Student: The target is an ARM repeat superfamily protein from Arabidopsis.

Target sequence: MRGPIETVIRSGAVHRLIQFLLDESFPKLQSVIDANLIPTLVKLAQNAEFDMKKESVCAISNATLLGSHDQIKYMVEQSCIKPLCDILFCPDVKTILKCLDGMENTLKVGEAEKNAGDDVSWYTRLIEAEGLDKILNLQRHENIEIYDKALKILQTYWLEEDDEDIQQPPS

Starting minibinder: SRRVAEYFRPYLEEGEPPPSVEEIAAAFPTLDEALEAYDYLVDVLLDPDRSPQTERAALVLIRRVQAVLEALQ

The two are predicted to dock like this:
Amino acid sequence: MRGPIETVIRSGAVHRLIQFLLDESFPKLQSVIDANLIPTLVKLAQNAEFDMKKESVCAISNATLLGSHDQIKYMVEQSCIKPLCDILFCPDVKTILKCLDGMENTLKVGEAEKNAGDDVSWYTRLIEAEGLDKILNLQRHENIEIYDKALKILQTYWLEEDDEDIQQPPS
Amino acid sequence: SRRVAEYFRPYLEEGEPPPSVEEIAAAFPTLDEALEAYDYLVDVLLDPDRSPQTERAALVLIRRVQAVLEALQ
């Protein structure tokens, strides 16, 4: 079920939000947060028809590019990760690449902020639960940019040497 | 519409205190009218050239129109 605010956001406002977030000199993500636009954007990314899902996901990902660690944390608390993961099998290459960028930006924040003693950040566990199988499958993708980006993410966050239970040293 | 823009101009451009939720509900009593007001204010907020004064007024007004929209459901 969609509320009236989601209906309005389907109009020109979502396109404007995307353009606003793409501004290279953008300092104003906090205005988007203060206007309570992030929860609405996440709901559109989850529930809207594909063209609006795609635009909403791209806006979320651009926000992770420009956001502070606190702003990215807020967006994750609003459940922004699941829609990024759910759209990874879409036919649009640009959208897949944007989602992978948004996930990588989130993973970097997770590593910077993980608790002492934790091997794996909460954000890495969240993306593992919501989308690791999809990221693994992207290694079969025919587009070389998608393949390379998925491999880089997997090597950085899921193939690190501190998982010694499954490796036998050759020497 | 131009009608929505004229309603909000005193609050966005002239520094008048924003109208209450009740005043906004009276000005935009149907769902369609309140949605039009909401869409306009979001566009004002997202305008990269907006002044800090306009930004603060738009944030207050967006929250109040959100309350009007919730009451109309």

All structures and binding effects here are a model's predictions, presumably reasonable but not measured.

The first variant is D39->W/D43->W/L46->I/D47->Y, in the binder's helix 3 and the following loop. The starting design has no reliable placement on the target, so the old contacts are unknown. Does this strengthen binding?

Tutor: No, predicted binding weakens. Trading three acids for aromatics adds hydrophobic surface, but no clear binding mode emerges. The starting design remains the baseline.

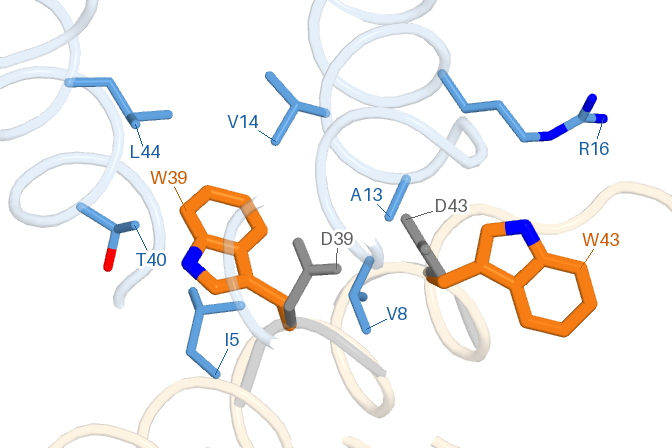
D39->W/D43->W with target A13, V14 and R16, the old binder overlaid on the new pose, with old side chains gray, new ones orange and target residues blue. Each close-up shows one of several predicted models, with close polar atoms joined by dashes; the text counts only contacts that most of the models share.

Student: Quick check on L45->K, in helix 3: gain, loss, or wash?

Tutor: A predicted loss. Lysine puts a charge where a hydrophobic side chain was, but with neither design settling on the target, contacts cannot explain it.

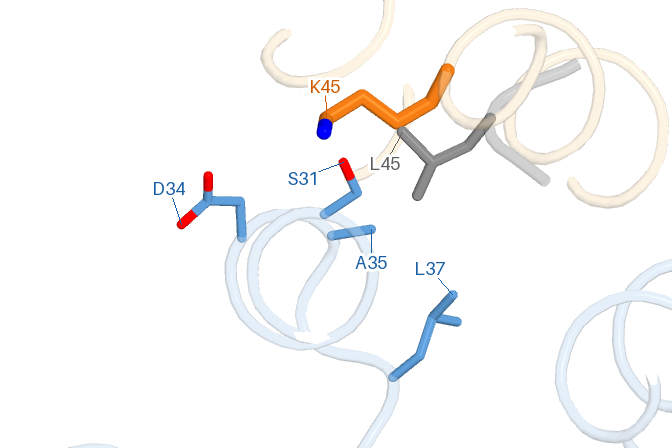
L45->K with target S31, D34, A35 and L37.

Student: I'm worried that E55->R, a charge reversal in helix 4, might wreck binding. Should I be?

Tutor: Yes, binding is predicted to worsen. The placement stays uncertain, so neither charge has an identifiable partner.

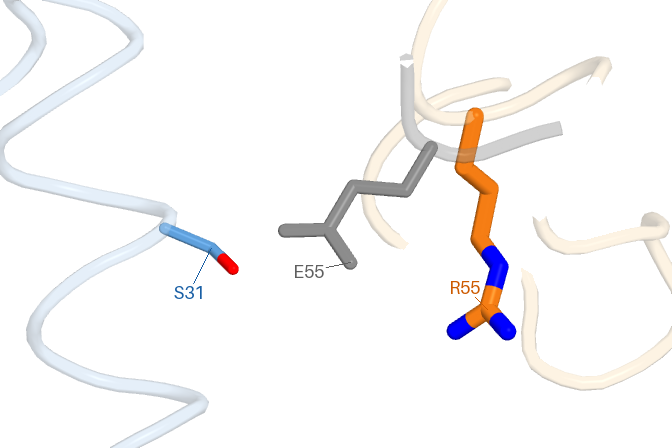
E55->R with target S31.

Student: Does D43->Q/R50->Y/E55->N/L69->Y, spanning helices 3 and 4 and their connecting loop, make a better or a worse binder?

Tutor: A worse one, by prediction. Three charges disappear together and the binder still finds no definite site, so no single mutation takes the blame.

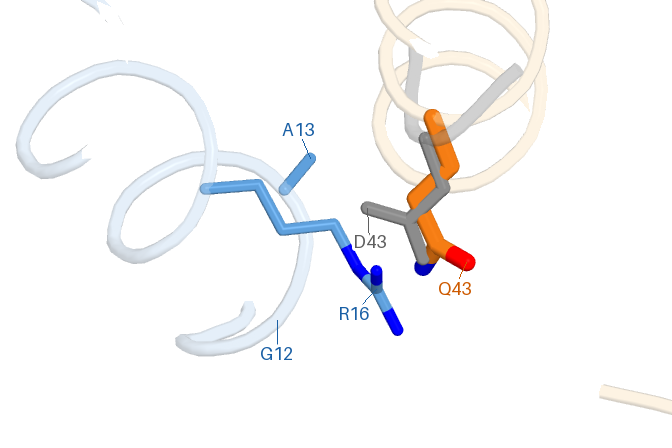
D43->Q with target G12, A13 and R16.

Student: Suppose E55->L were present. Would this be a poorer binder?

Tutor: Yes, it is expected to be poorer, again without a dependable pose. Arginine and leucine both lose here, which suggests the acid is useful.

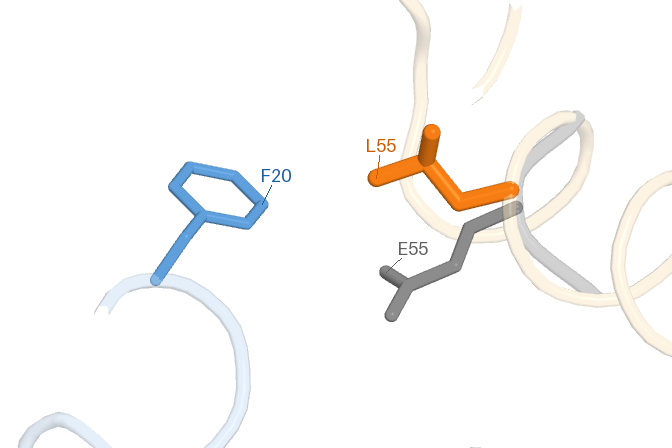
E55->L with target F20, the old binder overlaid on the new pose.

Student: Is L31->Y/D39->N/V42->T/L46->D, all in helix 3, likely to make the binder stickier?

Tutor: No, it is modelled as less sticky. Making binder positions 42 and 46 polar may remove useful hydrophobic surface, though there are no trustworthy contacts to confirm that.

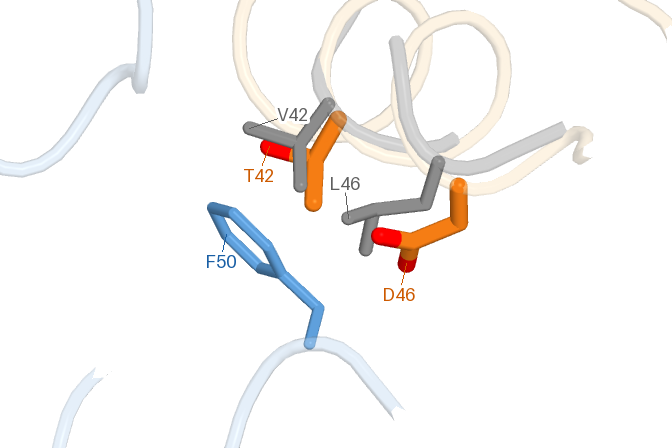
V42->T/L46->D with target F50, the old binder overlaid on the new pose.

Student: Does Q66->V, in helix 4, bring stronger binding than the baseline?

Tutor: No, computed binding weakens. Valine lacks glutamine's hydrogen-bonding amide and is less suited to helices, but the docking is too uncertain to show a cause.

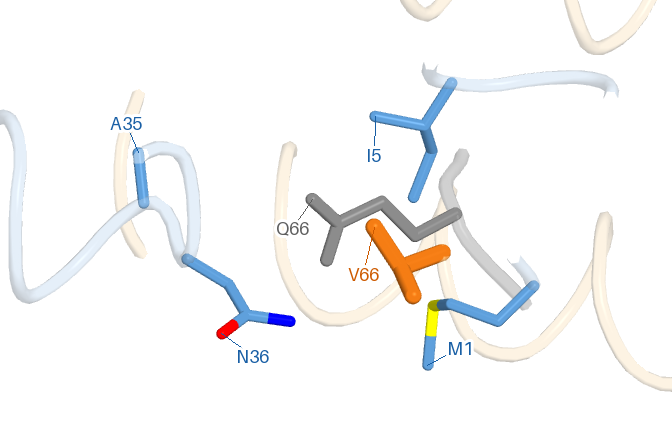
Q66->V with target I5, A35 and N36.

Student: And Q66->Y, with its large ring: gain, loss, or wash?

Tutor: A predicted loss, with the placement still unresolved. Since a smaller and a larger replacement both lose, glutamine's flexible, polar side chain may matter more than size.

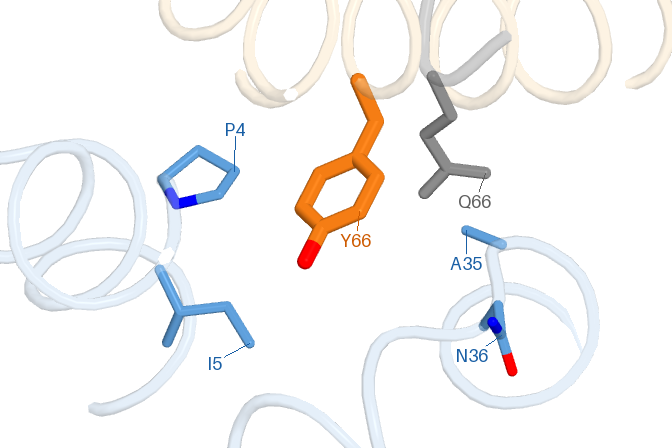
Q66->Y with target P4, I5, A35 and N36.

Student: D32->E/P48->E/R50->V/R56->Q alters helix 3, two loop positions and helix 4, none with known contacts. Should I worry about binding?

Tutor: No, binding is predicted to improve, and this becomes the baseline. The binder now has a defined pose, with its E48 against target P27 and its V50 grazing target K28. Binder E32 and Q56 make no consistent contact. Removing two arginines may ease the approach to target K28 and R16, but the four effects cannot be separated.

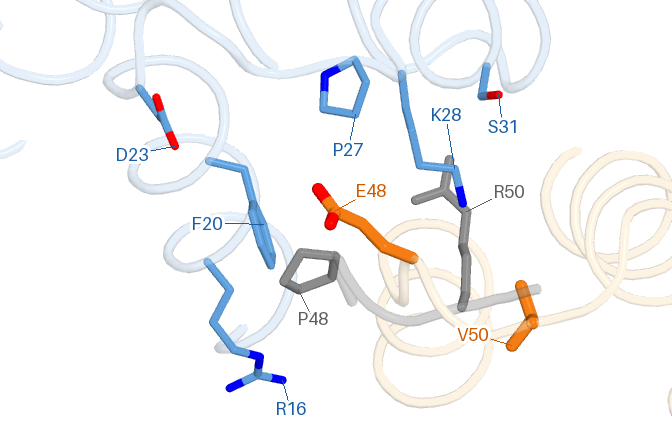
P48->E/R50->V with target F20, P27 and K28.

Student: Next is L35->K/L45->S/L46->V/E55->D. In the baseline, binder L35 rests on target T7, and L46 on target L17 and F20. Binder L45 touches target S31 and has a backbone hydrogen bond to K28, while binder E55 forms a salt bridge with K28 and a hydrogen bond with S31. Better binder or worse?

Tutor: Far worse in the prediction, and the defined pose is lost. Three leucines give way to charged or smaller residues, which probably strips away packing, and the shorter aspartate may not reach target K28.

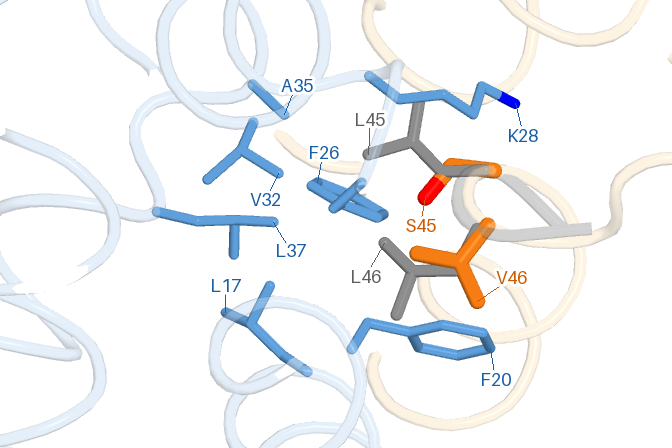
L45->S/L46->V with target L17, F20 and K28, the variant overlaid on the earlier pose.

Student: Suppose L31->D/Y38->L/D39->A/Q73->R were present. Binder L31 just brushes target T7, Y38 lies against target L37, and the terminal Q73 meets target P4. Binder D39 hydrogen-bonds to target S11 and touches A13. Would binding be poorer?

Tutor: Yes, it is predicted to be much poorer, with no reliable placement left. Losing the aromatic ring and the hydrogen bond could both contribute.

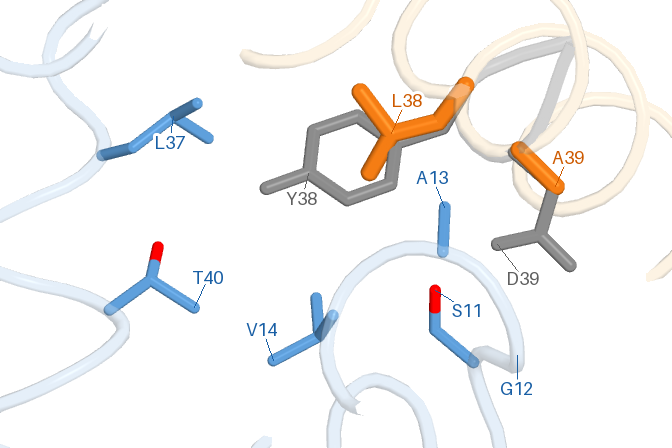
Y38->L/D39->A with target S11, A13 and L37, the variant overlaid on the earlier pose.

Student: Binder V42, in helix 3, sits against target A13 and L37. Is V42->R likely to be stickier?

Tutor: No, it is expected to be far less sticky, and the binder no longer docks clearly. That nonpolar patch probably cannot accommodate a long, charged side chain.

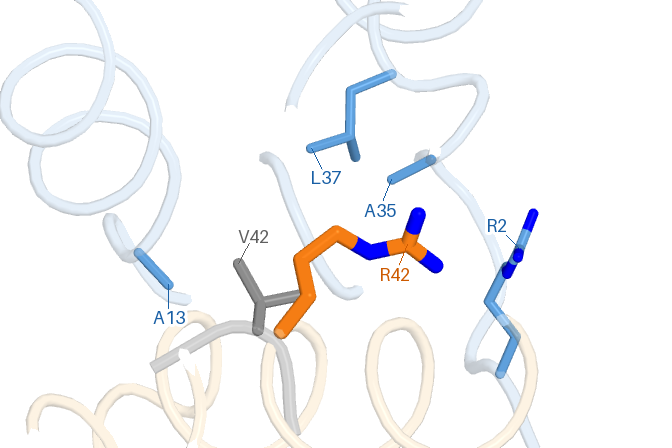
V42->R with target A13, A35 and L37.

Student: Does D39->Y, replacing the acid beside target S11 and A13, strengthen binding?

Tutor: No, predicted binding weakens sharply and the pose becomes uncertain. Aspartate's short reach seems to suit the hydrogen bond to target S11, whereas a ring may crowd that spot.

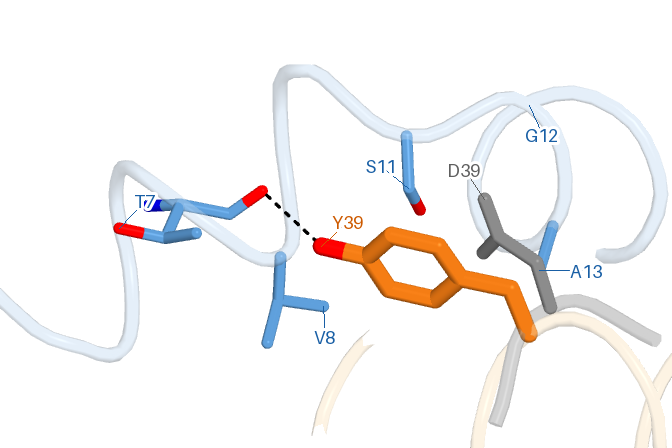
D39->Y with target S11, G12 and A13.

Student: Quick check on Q73->W, where the binder's last residue touches target P4: gain, loss, or wash?

Tutor: A predicted loss. Tryptophan keeps target P4 and adds V8, and binder D39 gains target G12. These contacts don't explain the decline, but they show that touching more need not help.

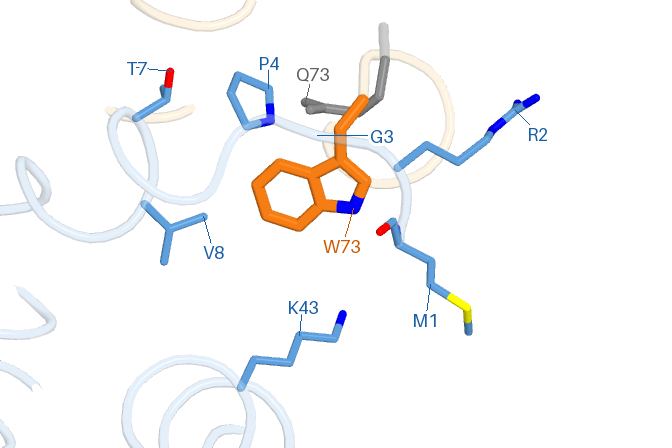
Q73->W with target P4, T7 and V8.

Student: Binder L59, in helix 4, lies against target D34 and A35. I'm worried L59->V might wreck binding. Should I be?

Tutor: No, a large improvement is predicted, and the mutation joins the baseline. Valine keeps both contacts and adds target S31, while binder E55 now also nestles against target K28 and S31. The shorter side chain may let helix 4 sit closer.

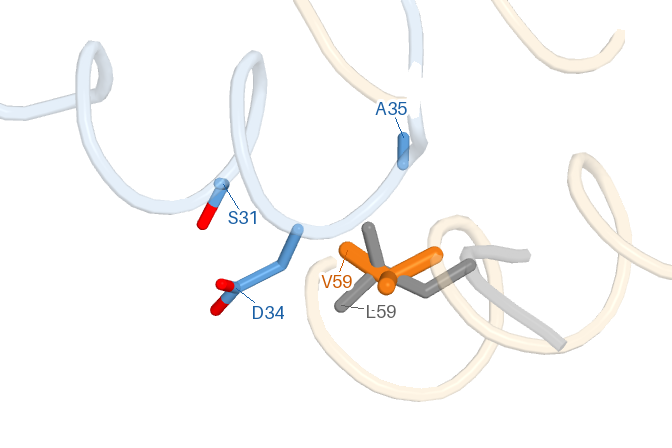
L59->V with target S31, D34 and A35.

Student: In this baseline, binder Y38 in helix 3 touches target V8 and L37. Does Y38->F make a better or a worse binder?

Tutor: A better one by prediction, so it is kept. Phenylalanine retains target L37 and trades V8 for V14. Binder L46 gains target F26, although binder Q66 loses its hydrogen bond to the backbone of target A35. Without the hydroxyl, the ring probably fits its nonpolar neighbors better.

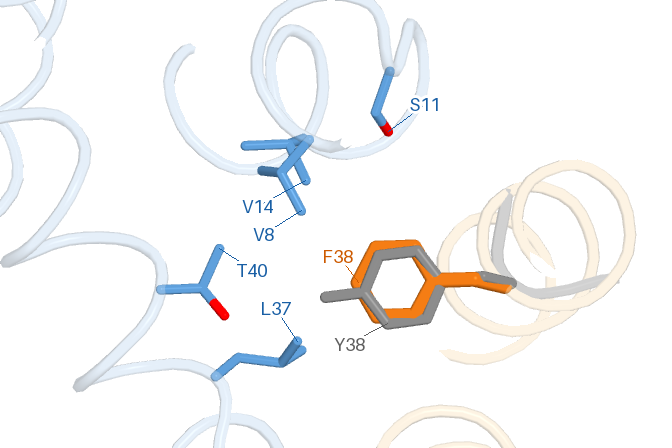
Y38->F with target V8, V14 and L37.

Student: Which design is best overall?

Tutor: The one carrying D32->E/Y38->F/P48->E/R50->V/R56->Q/L59->V. It has a confidently modelled interface and is predicted to bind far better than the start.

Final sequence: SRRVAEYFRPYLEEGEPPPSVEEIAAAFPTLEEALEAFDYLVDVLLDEDVSPQTEQAAVVLIRRVQAVLEALQ

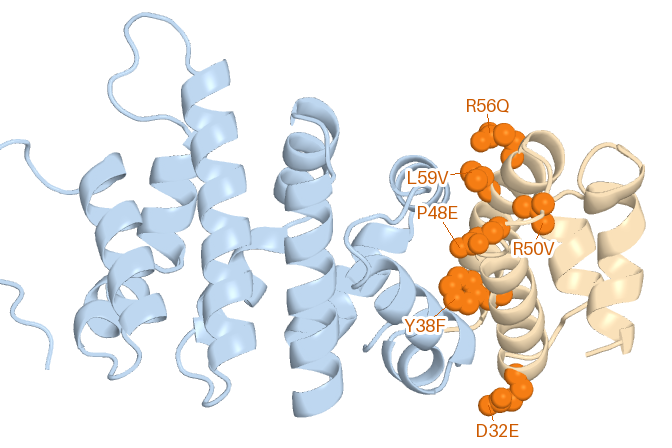
The final complex, with the target pale blue, the binder pale orange and side chains that differ from the start as orange spheres.

Student: What does this target want from a binder?

Tutor: The predictions favor a hydrophobic face on binder helices 3 and 4. That means an aromatic ring without a hydroxyl at 38 for target V14 and L37, a compact valine at 42 for target A13 and L37, and leucine at 46 for target L17, F20 and F26. At 59, valine suits target S31, D34 and A35 better than leucine. Binder L35, L45 and I62 extend the packing.

Around that face, they favor well-placed polar groups: binder D39 for target S11, binder D43 for a salt bridge with target R16, and binder E55 for target K28 and S31. Binder R63 and Q66 hydrogen-bond to the target backbone at D34 and N36, respectively. Several of these roles rest on modelled contacts without a single mutation to isolate them.

The predictions disfavor a long positive side chain at binder position 42 or 45, a bulky aromatic at 39 or 73, and the replacements tried for E55 and Q66.